The target was a tRNA methyltransferase from Bacillaceae.

Target sequence: MKIFENIVNHKVNNITGEELLKYAEPFKLEITKSQANKIAQYLRSTKVNIFDDKERVVLVKEIAKIAGPETAKEVNKLFVLFTKDKKK

Starting nanobody (VHH) sequence, with each chain numbered sequentially: DVQLVESGGGLVQPGGSLRLSCAASGFISSIVVMGWFRQAPGKEREFIGAIIPKAGEPFYAVSVKGRFTISRDNSKNTLYLQMNSLRPEDTAVYYCAAGVSLRNFEENADYWGQGTLVTVSS

Predicted structure:
Amino acid sequence: MKIFENIVNHKVNNITGEELLKYAEPFKLEITKSQANKIAQYLRSTKVNIFDDKERVVLVKEIAKIAGPETAKEVNKLFVLFTKDKKK
Amino acid sequence: DVQLVESGGGLVQPGGSLRLSCAASGFISSIVVMGWFRQAPGKEREFIGAIIPKAGEPFYAVSVKGRFTISRDNSKNTLYLQMNSLRPEDTAVYYCAAGVSLRNFEENADYWGQGTLVTVSS
């Protein structure tokens, strides 16, 4: 329904491993090329809505399996920062 | 907190071009999204497009895709809207907006400029 949120989800769900590594650098996330490719493949196959709290939790758990719990924790902080609900 | 100041509005002929600027100041480290909206007389406010500063790639509403370009000068904390192939229906007050969250930005941005009038008329 929301045009802007749909565009953001589309970008996330079509991100490449190389783009993910590029975006991870400024946040000092320690992700290898292999891990980035696996995360990108998961996103493409699953089509996550990052604005849905339940779907986002599942994504963070998958990131923890691929890249470890500390990386997943830092990624979760970024998701929360960008998608926090300001109306409630 | 955060102040947004638009400039560059004015009168332009159909088919013409105009470039709007939005200077941001204050506590801008909290901003995760910036964008442009417009409101024609008697109409509801319309989302034009946005950019996520850290991601760098802009997003556009269908109504302006291909004619308008959003860009940002990181060194000046300034957001731009380049409008080409202008039409009378583009006549509106154009607002710069900023949000601390991507959620509901389209419906209720956190910070707004005062607006700058663009009139497209022969």
């Amino acid at each position: 329904m929301k045009i802007f949120e749909n565009i953001v989800n589309h970008k996330v769900n079509n991100i490449t491993g190389e783009e993910l590594l590029k975006y991870a650098e400024p946040f000092k996330l320690e992700i290898t090329k292999s891990q980035a490719n696996k995360i990108a493949q998961y996103l493409r196959s699953t089509k996550v809505n990052i604005f849905d709290d339940k779907e986002r939790v599942v994504l963070v758990k998958e990131i923890a399996k691929i890249a470890g719990p500390e990386t997943a924790k830092e990624v979760n902080k970024l998701f929360v920062l960008f998608t926090k609900d300001k109306k409630k | 907190d955060v102040q947004l100041v638009e400039s560059g509005g004015g009168l332009v002929q159909p088919g013409g071009s105009l470039r709007l600027s939005c200077a941001a100041s204050g506590f801008i480290s909290s901003i995760v999204v910036m964008g442009w909206f417009r409101q024609a007389p008697g109409k509801e406010r319309e989302f034009i497009g946005a950019i996520i500063p850290k991601a760098g790639e802009p997003f556009y509403a269908v109504s302006v895709k291909g004619r308008f370009t959003i860009s940002r000068d990181n060194s000046k904390n300034t957001l731009y809207l380049q409008m080409n192939s202008l039409r009378p229906e583009d006549t509106a007050v154009y607002y710069c907006a900023a949000g601390v969250s991507l959620r509901n930005f389209e419906e209720n941005a956190d910070y707004w400029g005062q607006g700058t009038l663009v009139t497209v008329s022969s």

No experiment underlies the structures or binding outcomes described here; all are computed predictions.

## Mutant 1: E106M

The swap E106M, in CDR3, was predicted to weaken binding severely. The glutamate had hydrogen-bonded to the backbone of target I3 and F4 while resting against I3. Methionine lacks the carboxylate that accepted those bonds, which may explain why the mutant could not be placed reliably. The starting design remained the parent sequence.

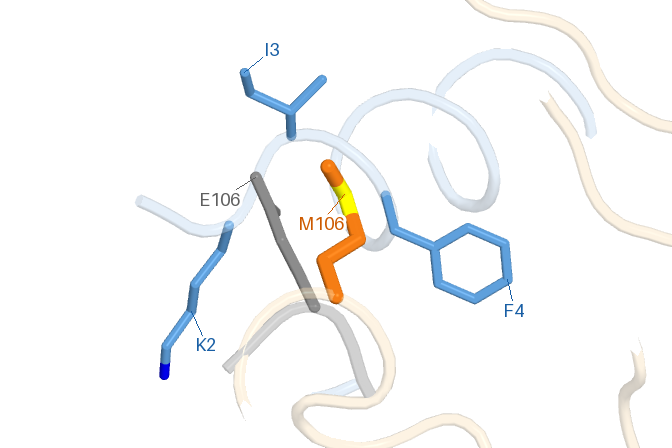
E106M, with the old side chain in gray, the new one in orange, and target K2, I3 and F4 in blue. Dashes in these pictures mark polar contacts in a single prediction; the text goes by what most predictions agree on, which may be fewer bonds.

## Mutant 2: V33E

V33E, in CDR1, made the nanobody far less likely to bind, by the model. The valine had only grazed target F4, yet no dependable complex emerged with glutamate. A charge beside this aromatic ring was probably costly, and the swap was dropped.

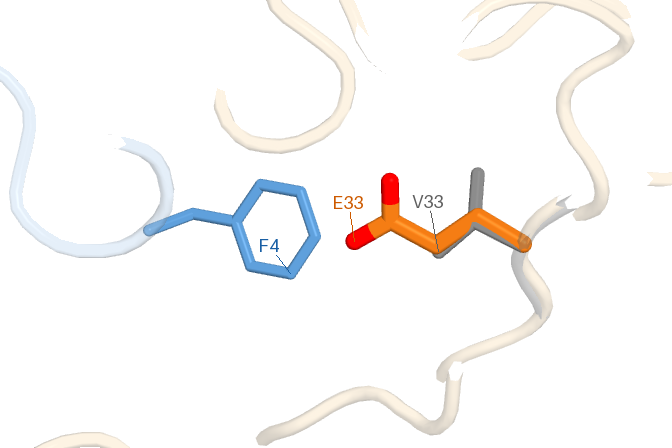
V33E overlaid on the parent pose, beside target F4.

## Mutant 3: N108D

With N108D in CDR3, predicted affinity was higher, and this mutant became the parent sequence. Both residues made a backbone hydrogen bond to target K86, while elsewhere binder A55 gained contact with target Y23. The unchanged bond did not explain the improvement, but a negative charge plausibly suited the target's lysine-rich tail.

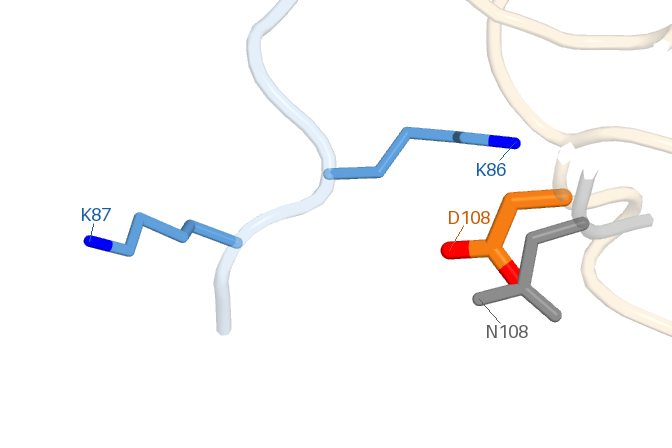
N108D with target K86 and K87.

## Mutant 4: S101T

The CDR3 swap S101T was predicted to be neutral and was not kept. Threonine preserved serine's hydrogen bonds to the backbone of target F82 and K84, along with its packing against K84, presumably because both residues carry a hydroxyl. Its added contact with target K86, and those of binder E57 with target K22 and Y23, brought no evident benefit.

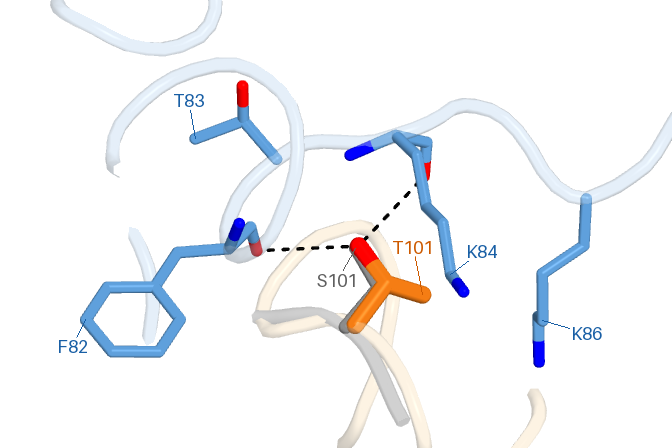
S101T among target F82, T83, K84 and K86.

## Mutant 5: N104Y

N104Y, also in CDR3, left predicted affinity about the same, so the parent sequence stood. Tyrosine gave up the asparagine's hydrogen bond to target K2, retained the backbone bond to target E5, and leaned against target K86. Either the K2 bond mattered little or the new contact compensated for it.

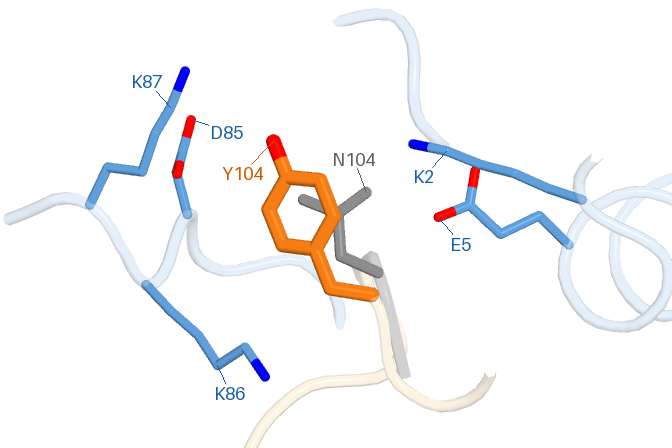
N104Y with target K2, E5 and D85 to K87.

## Mutant 6: N104W

At the same position, N104W was computed to be highly unfavorable and was discarded. Where asparagine had bonded to target K2 and E5, tryptophan yielded no trustworthy arrangement of the two chains. Since tyrosine had been tolerated, the likely difficulty was the size or shape of the fused rings.

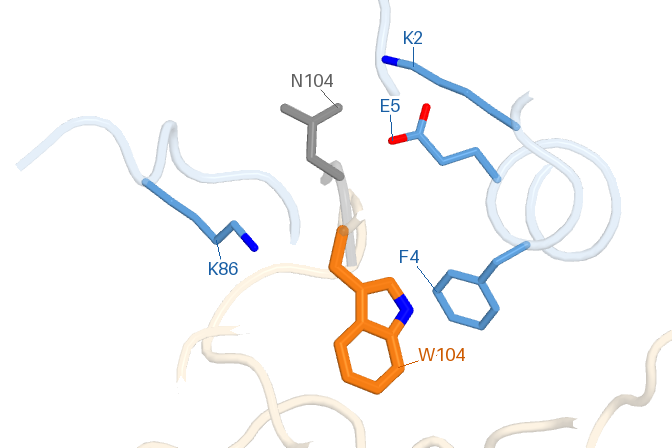
N104W superimposed on the parent pose, near target K2, F4, E5 and K86.

## Mutant 7: E107W

The swap E107W in CDR3 lowered predicted affinity and was not retained. Glutamate had lain against target K2, close to the like charge of target E5. Tryptophan removed that repulsion and touched both M1 and K2 of the target, suggesting that an acid near K2 was worth more than the extra packing.

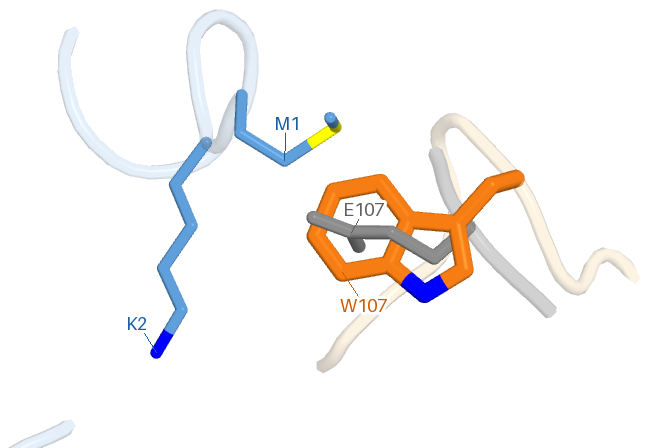
E107W beside target M1 and K2.

## Mutant 8: E106Y

E106Y, in CDR3, was predicted to be strongly deleterious. The glutamate's bonds to the backbone of target I3 and F4 gave way to an uncertain binding mode, and the parent sequence was kept. As neither methionine nor tyrosine could substitute, this start of a target helix appeared to need a carboxylate to cap its exposed amides.

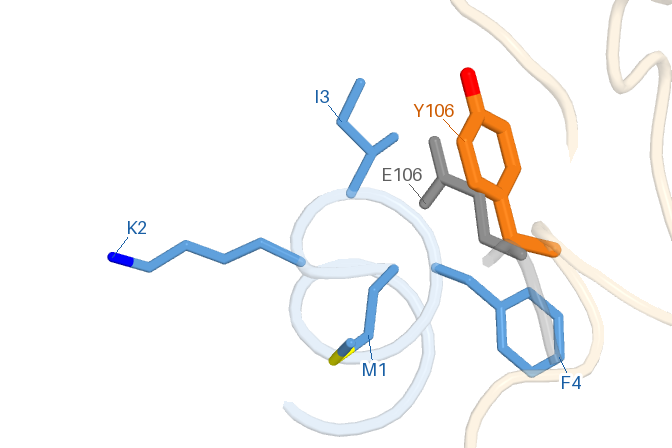
E106Y with target M1, K2, I3 and F4.

## Mutant 9: V32P

After the CDR1 swap V32P, predicted affinity was much lower, and valine stayed. It had sat against target F82, whereas the proline mutant found no well-defined position. Proline restricts the backbone and lacks an amide hydrogen, so it may have distorted the loop supporting this hydrophobic contact.

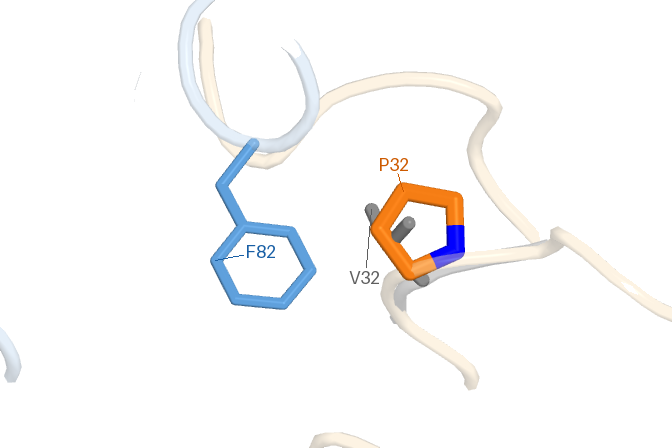
V32P next to target F82.

## Mutant 10: V33Q

V33Q, at the next CDR1 position, was predicted to weaken binding greatly and was set aside. In the current parent sequence the valine lay against target F4; with glutamine, the interface could not be modelled with confidence. Because neutral glutamine fared like glutamate, polarity or added length seemed a better explanation than charge alone.

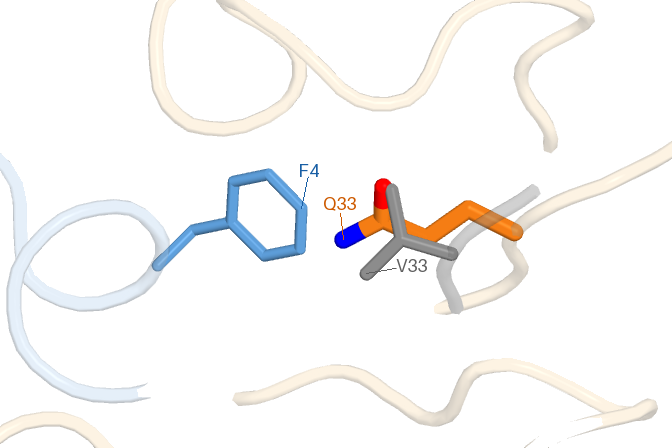
V33Q next to target F4.

## Mutant 11: L102V

The CDR3 swap L102V left the nanobody much less likely to bind, by the model, and was rejected. Leucine had nestled among target F4, F51 and F82, with a main-chain hydrogen bond to F82. No convincing complex was obtained with valine, whose shorter, β-branched side chain probably could not fill this aromatic pocket.

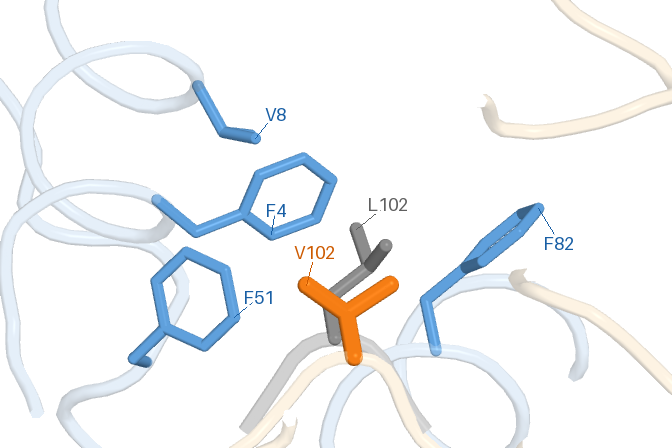
L102V among target F4, V8, F51 and F82.

## Mutant 12: P58T

P58T, in CDR2, was predicted to strengthen binding and joined N108D in the parent sequence. Proline had made no lasting target contact, whereas threonine formed a backbone hydrogen bond to target K11. Binder A55 also gained packing with target F27, and binder E57 with target K11 and Y23. Removing proline may have let the loop settle closer.

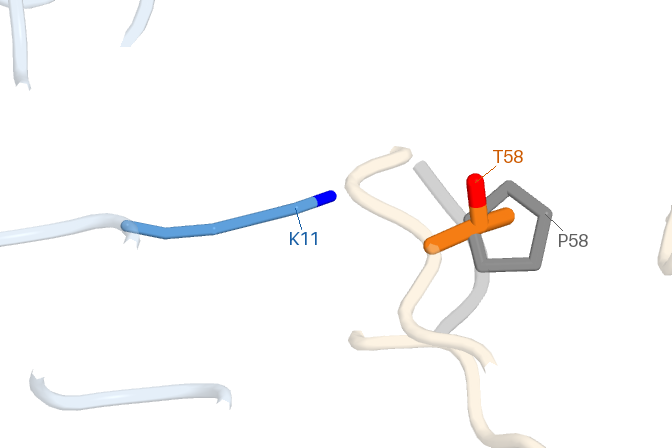
P58T beside target K11.

## Mutant 13: R103P

R103P, in CDR3, was computed to be very unfavorable and was not adopted. Arginine had hydrogen-bonded to the backbone of target F51 and T83 and formed a salt bridge with target D53. Proline offered only packing against target F51, T83 and K84. The bonds from binder T58 to target K11 and binder S101 to target F82 also disappeared, suggesting a wider disturbance.

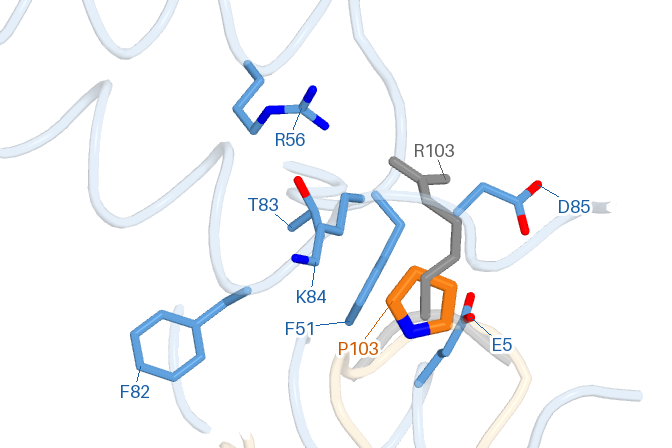
R103P with target residues including F51, R56, T83 and K84.

## Mutant 14: A109W

With A109W in CDR3, predicted affinity fell sharply, so alanine was retained. It had merely brushed target K86, and the mutant gave no reliable structure of the complex. That faint contact did not explain the loss, although a bulky indole might have crowded the loop out of shape.

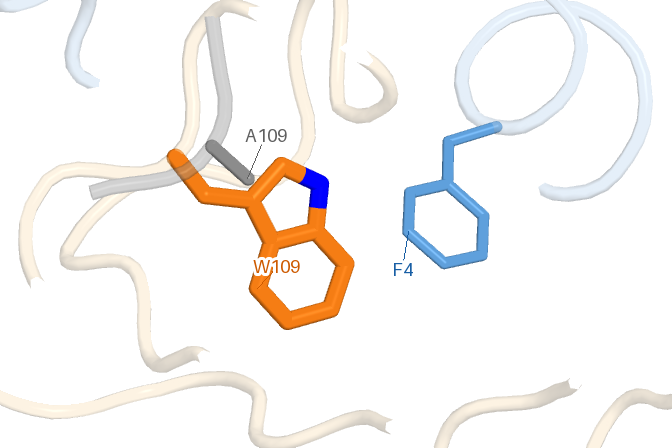
A109W shown with target F4.

## Mutant 15: L102F

The swap L102F in CDR3 was predicted to be deleterious and was dropped. Phenylalanine kept leucine's contacts with target F4, F51 and F82, and binder V32 reached target L81, but binder E57 lost its packing against target K11 and T58 its bond to that lysine. The larger ring perhaps shifted the nanobody; together with L102V, this suggested a pocket sized for leucine.

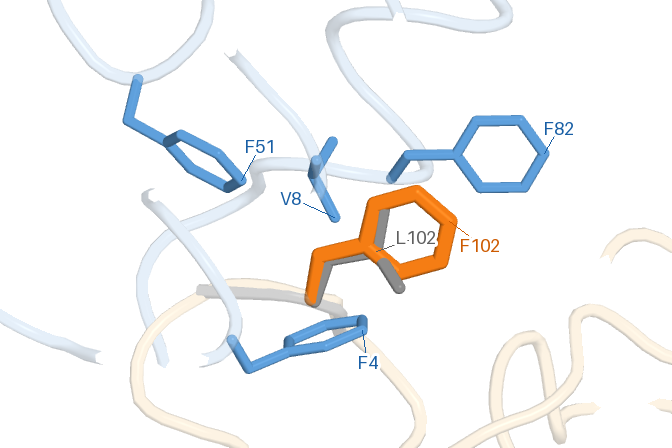
L102F among target F4, V8, F51 and F82.

## Mutant 16: D110W

D110W, late in CDR3, made binding far less likely, by the model, and the parent sequence was unchanged. Aspartate had rested against target K86 and formed a salt bridge with it, while the mutant's placement was uncertain. Lost charge, added bulk or both could have been responsible.

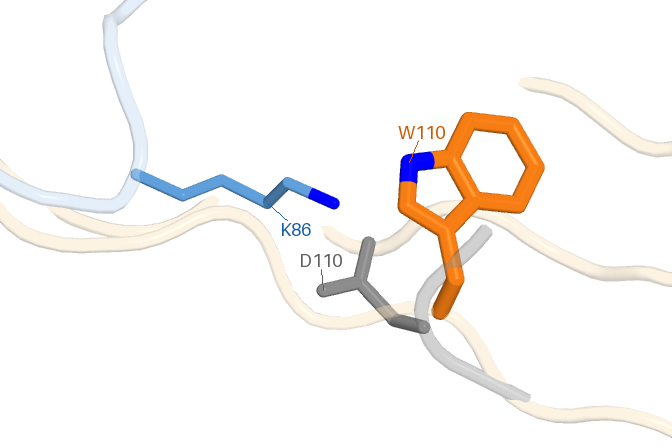
D110W overlaid on the parent pose, beside target K86.

## Mutant 17: R103N

For R103N in CDR3, predicted affinity was lower, and arginine stayed. Asparagine still touched target T83 but lost the bonds to the backbone of target F51 and T83 and the salt bridge with target D53. As with proline, the result implied that arginine's reach and charge outweighed any repulsion from nearby target R56.

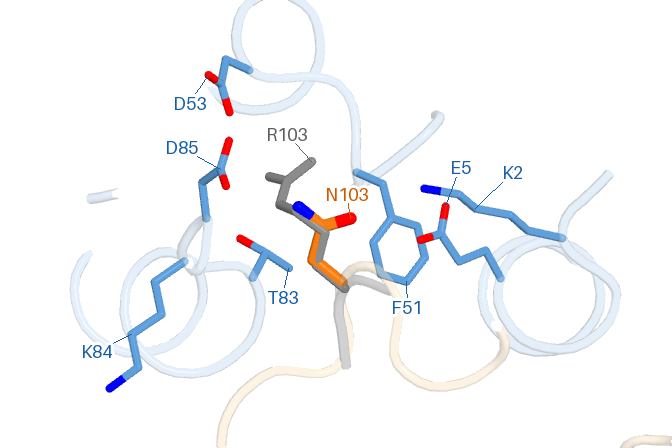
R103N with target residues including F51, D53 and T83.

## Mutant 18: T58V

The CDR2 swap T58V was computed to be neutral, and threonine remained in the parent sequence. Valine lost the backbone hydrogen bond to target K11 and made no persistent contact in its place. The earlier gain from P58T therefore probably owed more to removing proline than to that bond.

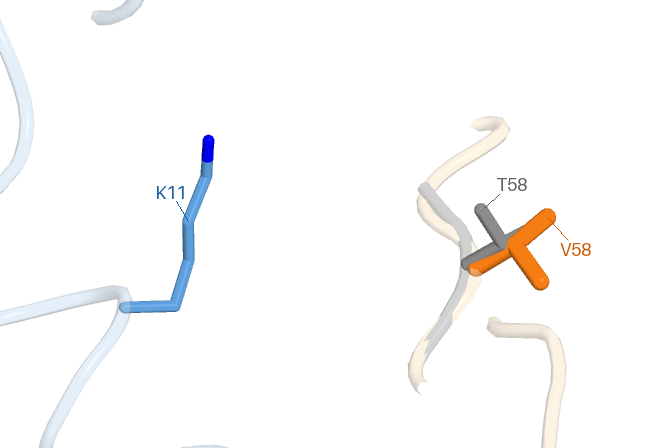
T58V beside target K11.

## Mutant 19: E57A

E57A, in CDR2, was predicted to be beneficial and was carried forward. Glutamate had formed a salt bridge with target K11 and a hydrogen bond with target Y23, lying against both. Alanine kept only the Y23 packing, while framework F47 of the binder gained contact with target I7. The polar contacts may not have repaid the cost of desolvating and ordering glutamate.

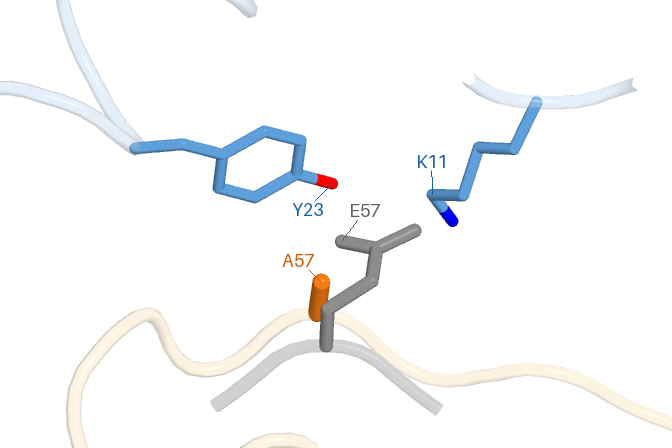
E57A with target K11 and Y23.

## The final design and the target's preferences

The best design combined N108D, P58T and E57A, and its predicted affinity was far higher than that of the starting nanobody. Its confidently modelled interface included a salt bridge between binder D108 and target K88.

Final sequence: DVQLVESGGGLVQPGGSLRLSCAASGFISSIVVMGWFRQAPGKEREFIGAIIPKAGATFYAVSVKGRFTISRDNSKNTLYLQMNSLRPEDTAVYYCAAGVSLRNFEEDADYWGQGTLVTVSS

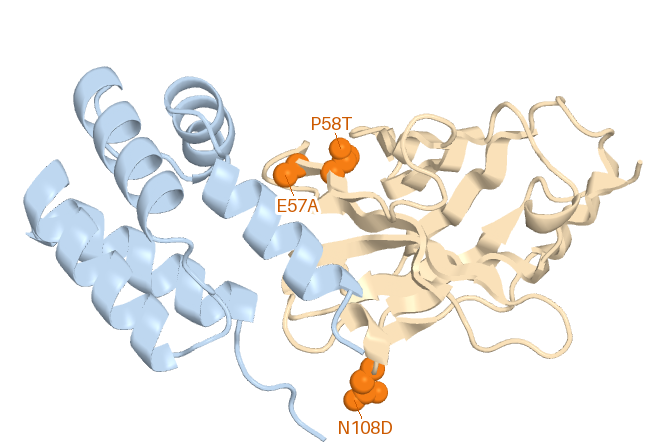
The final complex, with the target in pale blue, the binder in pale orange, and side chains changed from the start as orange spheres.

The predictions favored a hydrophobic core around target F4, F51 and F82. Binder L102 sat at its center and outperformed both valine and phenylalanine. Binder F47, A50, F59 and F105 also lined target F4, although they were never varied. In CDR1, valine was preferred to proline at position 32 and to longer polar side chains at 33.

Around this core, the predictions favored specific polar groups in CDR3: E106 for the backbone of target I3 and F4, R103 for target D53 and the backbone of F51 and T83, and acids at 107, 108 and 110 near the target's terminal lysines. Serine and threonine served about equally at binder position 101, as did asparagine and tyrosine at 104. In CDR2, the preference was for a small alanine at 57 and threonine or valine at 58. The residues predicted to be best avoided included proline at binder positions 32, 58 and 103, and tryptophan at 104, 107, 109 and 110.